The target is a phosphatidylethanolamine-binding protein from Mesorhizobium.

Target sequence: MMFASPAFDNDAVVPRRYTCGGEDVSPPFKWQGAPEGTKSFALTCHDPDAPSGTFFHWAIFDIPSSQLQLAERLPRTETFADGTKQAVNDFGRIGYAGPCPPKGHGIHHYHFRLFALDVDHLDLDKADCRQVQVALQAHILAFTEIVGCFQR

Starting minibinder sequence: NKYENLSEKDQDLRWLRIMAEGGSQFFILWAKIVKKDYKNDKEAQKSIKRFLKIWEKERKKRAKQ

Co-folded model of the target and the binder:
Amino acid sequence: MMFASPAFDNDAVVPRRYTCGGEDVSPPFKWQGAPEGTKSFALTCHDPDAPSGTFFHWAIFDIPSSQLQLAERLPRTETFADGTKQAVNDFGRIGYAGPCPPKGHGIHHYHFRLFALDVDHLDLDKADCRQVQVALQAHILAFTEIVGCFQR
Amino acid sequence: NKYENLSEKDQDLRWLRIMAEGGSQFFILWAKIVKKDYKNDKEAQKSIKRFLKIWEKERKKRAKQ
């Protein structure tokens, strides 16, 4: 399964546009080659380098198996017209929140993970990112990640 | 583009406000980091106190749900 961002390469710096230093909008993503039997996708973003331990910036899930991309600047809504859903992130708001590592803490690594799932829905409402992560574990057919880097 | 020119202090205060308004469980930890980083900045310290009140109100609201 191939997973990429039109906006930055794996292990590259996340453009300021998608961070607290800019507009704080979600990055774009594209994928292809999901396993046979894929019924939905989920995408998460977490920072394992945060002083709190793992910090979740985003979880978007119940993405229809016919959808092979996410545009940038997704609205901060719980449910999209196509059935796609977003969780509450560790900042306490729905949808994406960009990198904002404490100044002087060095480079943080932001893991954007795409999951191909064998169910069409996770049956979650008003979920946080950890609830999404737990719910998807038993349903993973494949996953791939891109790591973005950022520091202040 | 006003967001591209925010100082690191204003980025930190903006982010802390977002956490306060969201009732984030991580607010207290991040508030301590920001408070230490700007310990001699009276304006920043006043803002952090205001954000704490916002956060406490949001936590109480969520506890009633």

All structures and binding effects described here are computational predictions, not experimental measurements.

The first candidate changes arginine 14 to tyrosine in the binder's first helix and is likely a wash. Arg14 hydrogen-bonds to the backbone of target Gly22, whereas Tyr14 bonds to target Asp24. One polar link to this loop appears to substitute for another, and the starting design is retained.

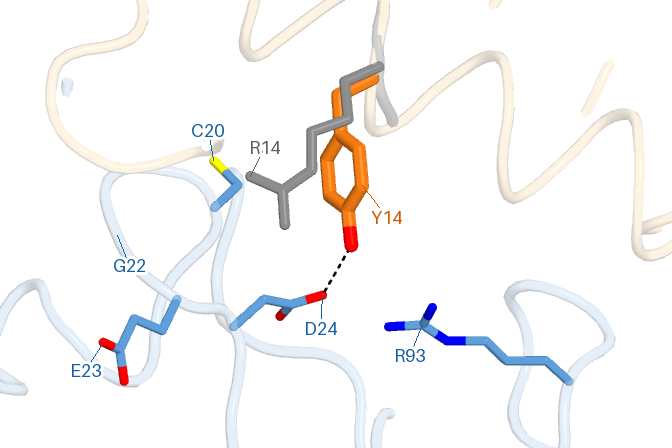
Arginine 14 to tyrosine, with the old side chain in gray, the new one in orange, and target Cys20, Gly22, Glu23, Asp24 and Arg93 in blue. These views use one predicted model apiece and draw its polar contacts as dashes; a bond that most other predictions lack is treated as absent in the text.

If the binder takes on glutamate 4 to aspartate in its N-terminal loop, its predicted engagement with the target is enhanced. Both residues make a backbone hydrogen bond to target Arg16. Elsewhere, binder Tyr3 and Arg14 gain contacts with target Glu23, and binder Trp15 meets target Gly98, so the shorter side chain may help nearby segments settle. Asp4 is carried forward.

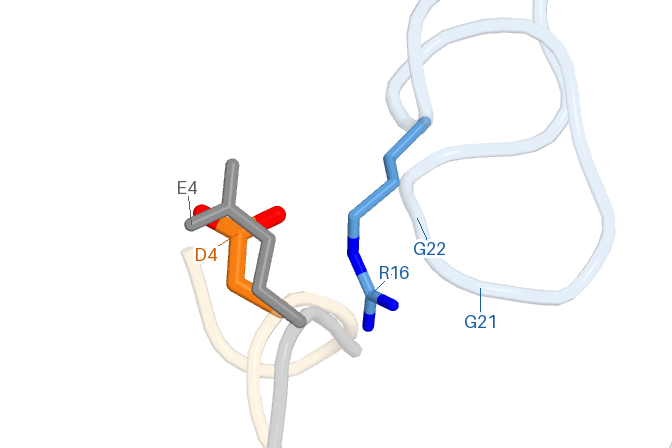
Glutamate 4 to aspartate, with target Arg16, Gly21 and Gly22.

Against the best design so far, glutamine 25 to alanine, in the loop after the first helix, likely loses on binding. Gln25 only grazes target Arg130, and alanine makes no lasting contact. The binder also loses contacts from Tyr3 and Arg14 to target Glu23 and from Leu29 to target Pro51, suggesting that this loop influences how it sits.

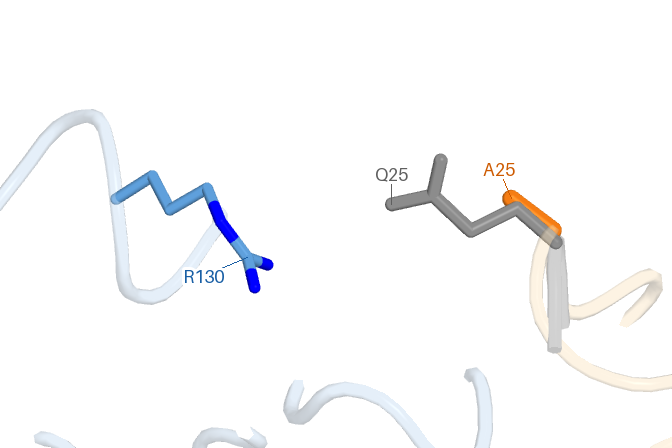
Glutamine 25 to alanine, with target Arg130.

Predicted binding is impaired when tryptophan 30 changes to serine in the second helix. Trp30 rests against target Pro51 and Pro102, while serine is presumably too short to reach them. Binder Gln11, Arg14 and Ile18 also give up contacts, and the change is discarded.

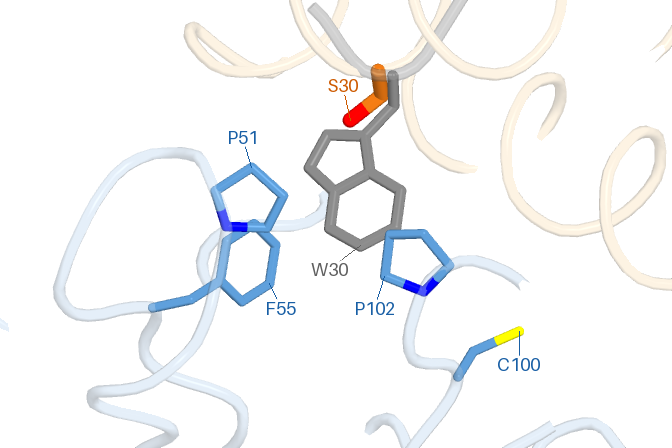
Tryptophan 30 to serine, with target Pro51, Phe55, Cys100 and Pro102.

The candidate changing tyrosine 38 to phenylalanine, in a binder loop, is likely on par with the best design so far. Removing the hydroxyl ends a glancing contact with target Lys103, and binder Arg14 loses its bond to the backbone of target Glu23. Neither loss appears costly, but with nothing gained, Tyr38 stays.

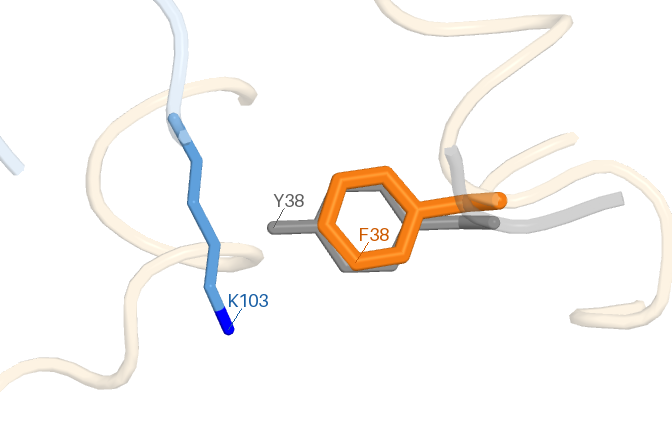
Tyrosine 38 to phenylalanine, with target Lys103.

For binding to the target, leucine 6 to phenylalanine in the N-terminal loop is predicted to be harmful. Leucine brushes target Cys20, and phenylalanine lies just as lightly against target Gly21 and Gly22. Binder Arg14 loses its hydrogen bonds to the backbone of target Gly22 and Glu23, perhaps because the larger ring disturbs its approach.

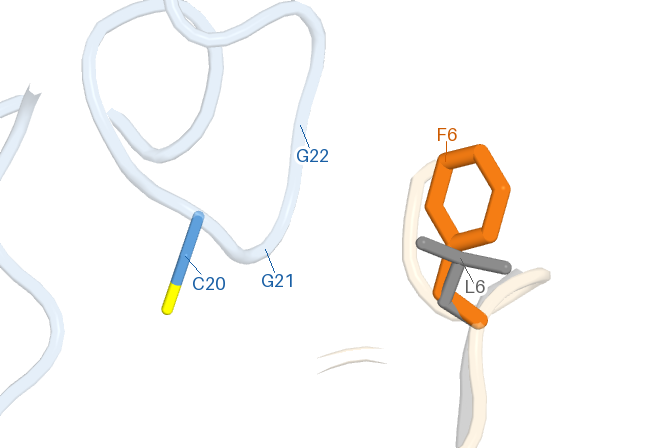
Leucine 6 to phenylalanine, with target Cys20, Gly21 and Gly22.

Changing serine 24 to aspartate, in the loop after the binder's first helix, is likely a major setback. Ser24 hydrogen-bonds to the backbone of target Asp90 and sits against target Phe91. The candidate cannot be placed reliably on the target, so its contacts are unknown, but a carboxylate would lack serine's donor hydroxyl and could repel Asp90.

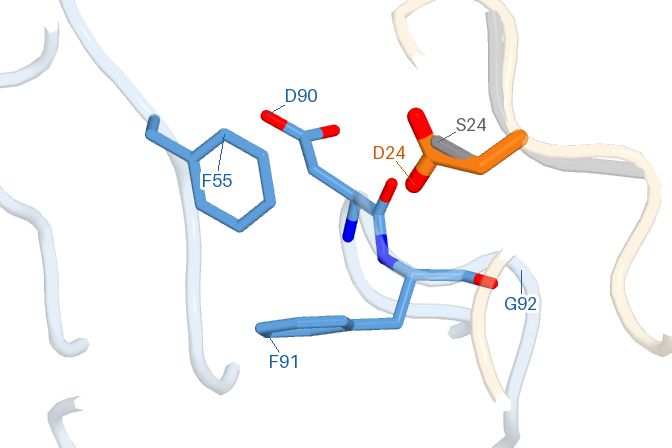
Serine 24 to aspartate, overlaid on the earlier design's pose, with target Phe55, Asp90, Phe91 and Gly92.

If the first helix takes on methionine 19 to tryptophan, engagement with the target will likely be severely impaired. The flexible Met19 side chain fits against target Phe55 and Phe91. No trustworthy bound arrangement emerges with tryptophan, whose rigid rings may be too bulky for this hydrophobic site.

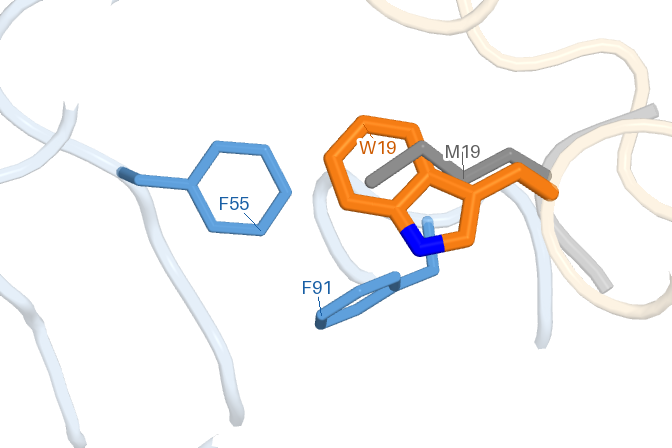
Methionine 19 to tryptophan, with target Phe55 and Phe91.

Compared with the best design so far, glutamine 25 to leucine likely loses on binding. As with alanine, this loop position gives up its faint contact with target Arg130, and binder Leu29 leaves target Pro51. Since both small and larger nonpolar replacements fall short, glutamine's polarity may matter.

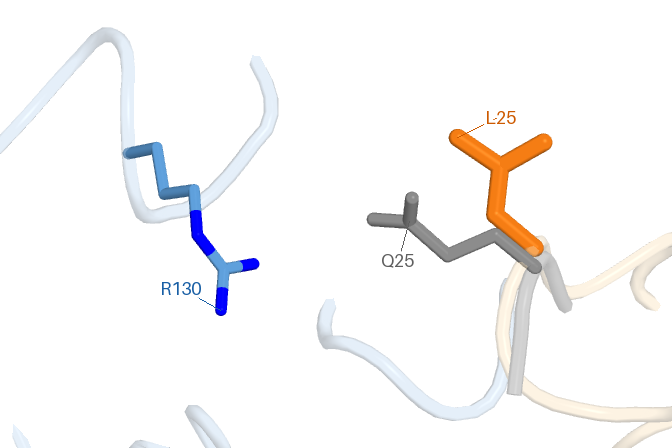
Glutamine 25 to leucine, with target Arg130.

Modelled binding is greatly impaired by glutamine 11 to asparagine in the first helix. Gln11 lies along target Cys20 and Gly21 and hydrogen-bonds to target Arg152. Asparagine keeps the amide but is a methylene shorter, so inadequate reach is a plausible cause, although the candidate's placement is too uncertain to confirm it.

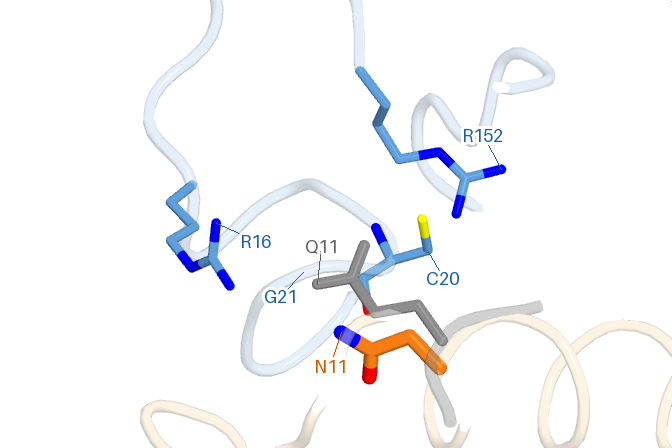
Glutamine 11 to asparagine, with target Arg16, Cys20, Gly21 and Arg152.

With leucine 29 changed to tyrosine in the second helix, the binder is likely looser than the best design so far. Tyrosine keeps leucine's packing against target Pro51 and Ser52 and adds a hydrogen bond to the Pro51 backbone. However, binder Ile33 leaves target Pro51 and Pro102, and binder Gln11 loses its bond to target Arg152. These losses appear to outweigh the local gain.

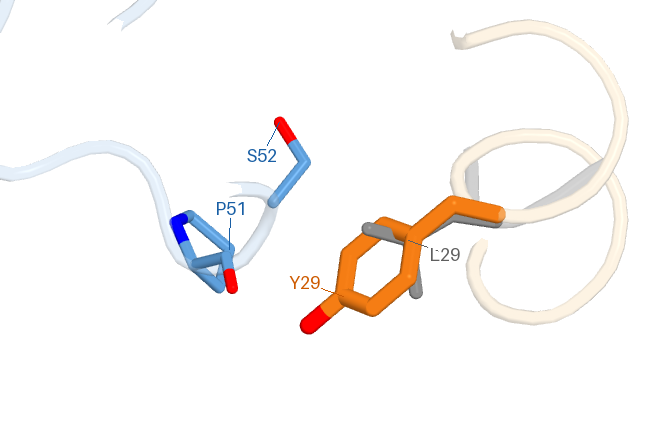
Leucine 29 to tyrosine, with target Pro51 and Ser52.

For binding, arginine 14 to lysine in the first helix is expected to be harmful. Arg14 hydrogen-bonds to the backbone of target Gly22 and Glu23, whereas lysine finds no stable partner, and binder Asn1, Trp15 and Leu29 also shed contacts. Given that neutral tyrosine is tolerated, hydrogen bonding seems more important here than positive charge alone.

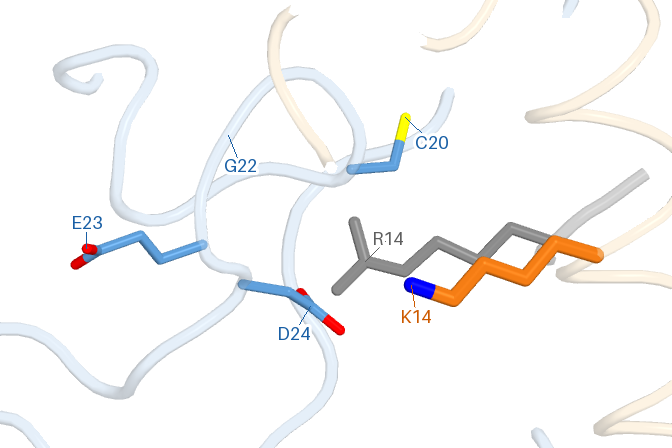
Arginine 14 to lysine, with target Cys20, Gly22, Glu23 and Asp24.

Changing serine 24 to glycine is likely a setback. This loop position trades its hydrogen bond to target Asp90 and its packing against target Phe91 for only faint contacts, and binder Ile18 also leaves Phe91. Together with the aspartate result, this suggests a need for a small, neutral hydrogen-bond donor.

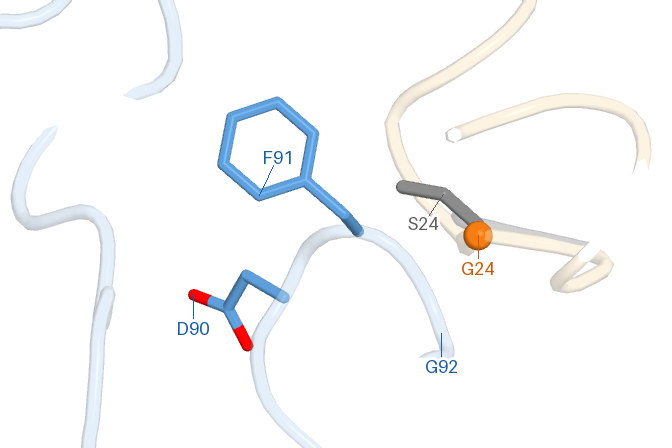
Serine 24 to glycine, with target Asp90, Phe91 and Gly92.

If the second helix takes on phenylalanine 26 to leucine, engagement with the target will likely be much weaker. Both side chains contact target Ser52, Phe55 and Asp90, so the local partners do not explain the size of the drop. Binder Tyr3, Gln11 and Arg14 lose contacts farther away, hinting that the aromatic ring helps orient the whole binder.

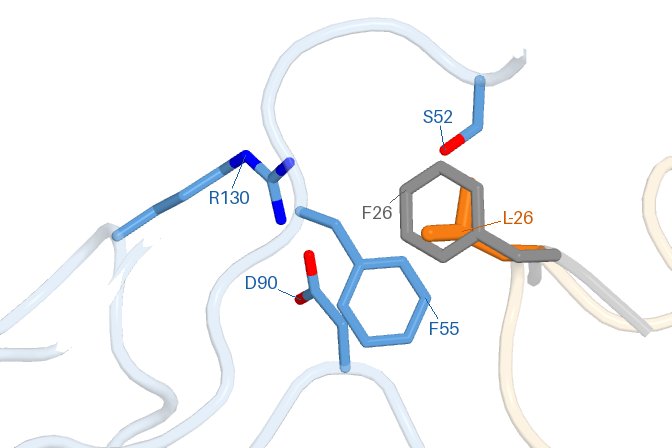
Phenylalanine 26 to leucine, with target Ser52, Phe55, Asp90 and Arg130.

Against the best design so far, phenylalanine 26 to tyrosine likely ties on binding. The ring still meets target Ser52, Phe55 and Asp90, and a hydrogen bond to target Arg130 is added. That bond may only repay the cost of removing water from the hydroxyl. Phe26 is retained.

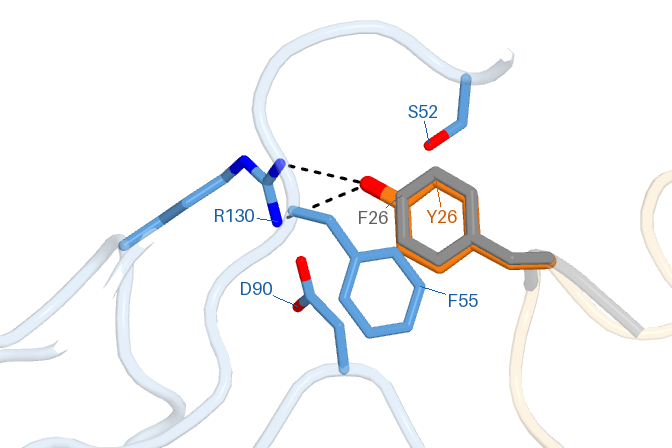
Phenylalanine 26 to tyrosine, with target Ser52, Phe55, Asp90 and Arg130.

Computed binding is sharply impaired by glycine 22 to tyrosine near the end of the binder's first helix. The glycine makes only light contact with target Phe91 and Gly92, and the tyrosine candidate yields no dependable model of the complex. There may be no room for a large ring beside this target loop.

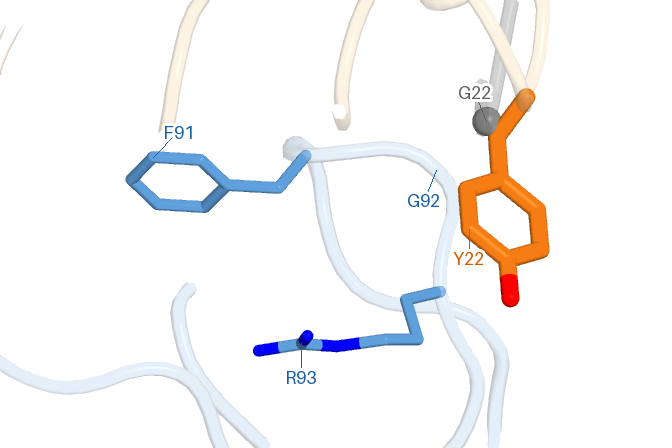
Glycine 22 to tyrosine in the binder, with target Phe91, Gly92 and Arg93.

The candidate changing tryptophan 30 to arginine is likely tighter than the best design so far. Arg30 gives up tryptophan's contact with target Pro51, keeps that with Pro102, and hydrogen-bonds to the backbone of target Cys100. Unlike serine, it offers both reach and a polar tip, which apparently outweigh the nearby positive charge of target Arg152. Arg30 is carried forward with Asp4.

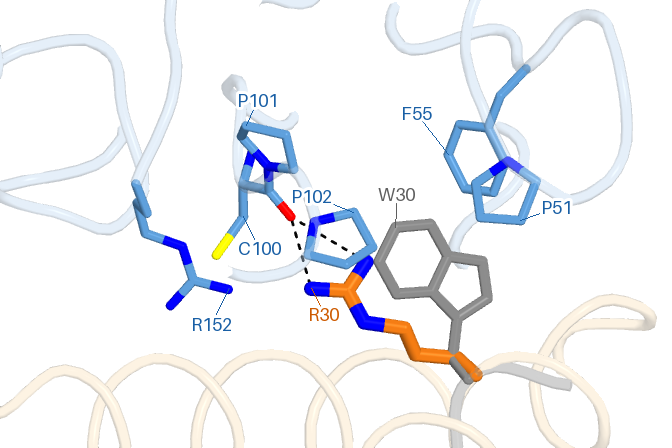
Tryptophan 30 to arginine, with target Pro51, Phe55, Cys100, Pro101, Pro102 and Arg152.

Tried again with Arg30 present, phenylalanine 26 to tyrosine is predicted to be harmful to binding. Tyrosine again preserves the ring's packing and bonds to target Arg130, but binder Glu8 loses a backbone hydrogen bond to target Arg152. The local contacts do not explain the departure from the earlier tie, and Phe26 stays.

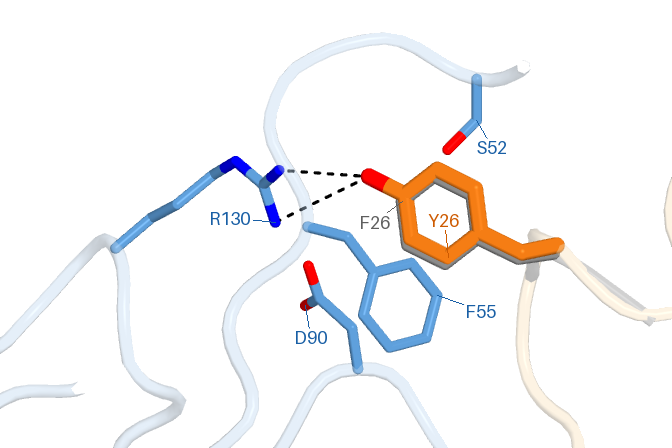
Phenylalanine 26 to tyrosine, with target Ser52, Phe55, Asp90 and Arg130.

Changing tryptophan 15 to methionine in the first helix is likely an improvement. Met15 keeps the packing against target Phe91 and Cys100 but relinquishes target Cys20, Asp24 and Gly98. Binder Arg14 now forms a salt bridge with target Asp24, while losing its bond to target Gly22 and approaching the like-charged target Arg93. Binder Glu8 and Ile18 also lose contacts. The slimmer side chain may free Asp24 for an ion pair that outweighs these costs, and Met15 is kept.

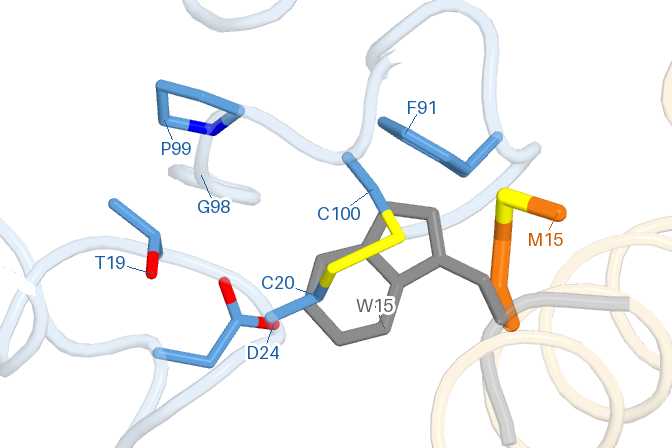
Tryptophan 15 to methionine, with target Cys20, Asp24, Phe91, Gly98 and Cys100.

The best design overall combines glutamate 4 to aspartate, tryptophan 30 to arginine and tryptophan 15 to methionine. It is predicted to bind far better than the starting design, and its interface is modelled with confidence.

Final sequence: NKYDNLSEKDQDLRMLRIMAEGGSQFFILRAKIVKKDYKNDKEAQKSIKRFLKIWEKERKKRAKQ

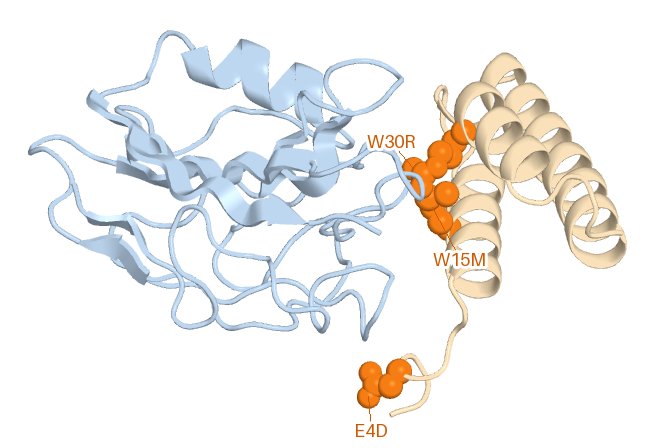
The final complex, with the target in pale blue, the binder in pale orange and the side chains that differ from the start as orange spheres.

Against this target, the predictions favor a closely fitted hydrophobic center. Flexible binder Met15 and Met19 together cover target Phe55, Phe91 and Cys100, while binder position 26 prefers an aromatic ring, most dependably phenylalanine. Aliphatic binder Leu29 and Ile33 extend the packing over target Pro51, Ser52 and Pro102.

Around this center, the predictions favor polar side chains of suitable length. Binder Gln11 lies against target Cys20 and Gly21, binder Arg14 pairs with target Asp24, and binder Ser24 and Arg30 bond to the target backbone at Asp90 and Cys100, respectively. Binder Asp12 forms a salt bridge with target Arg152, although no candidate tests it. In the binder's loops, aspartate at position 4 and glutamine at 25 are preferred, possibly for indirect reasons.

The predictions disfavor bulky rings at binder positions 6, 19, 22 and 29, shortening to asparagine at 11 or serine at 30, lysine at 14, aspartate or glycine at 24, nonpolar residues at 25, and leucine at 26. An added hydrogen bond does not by itself improve predicted binding, so each side chain is best judged together with the contacts it preserves or disturbs elsewhere.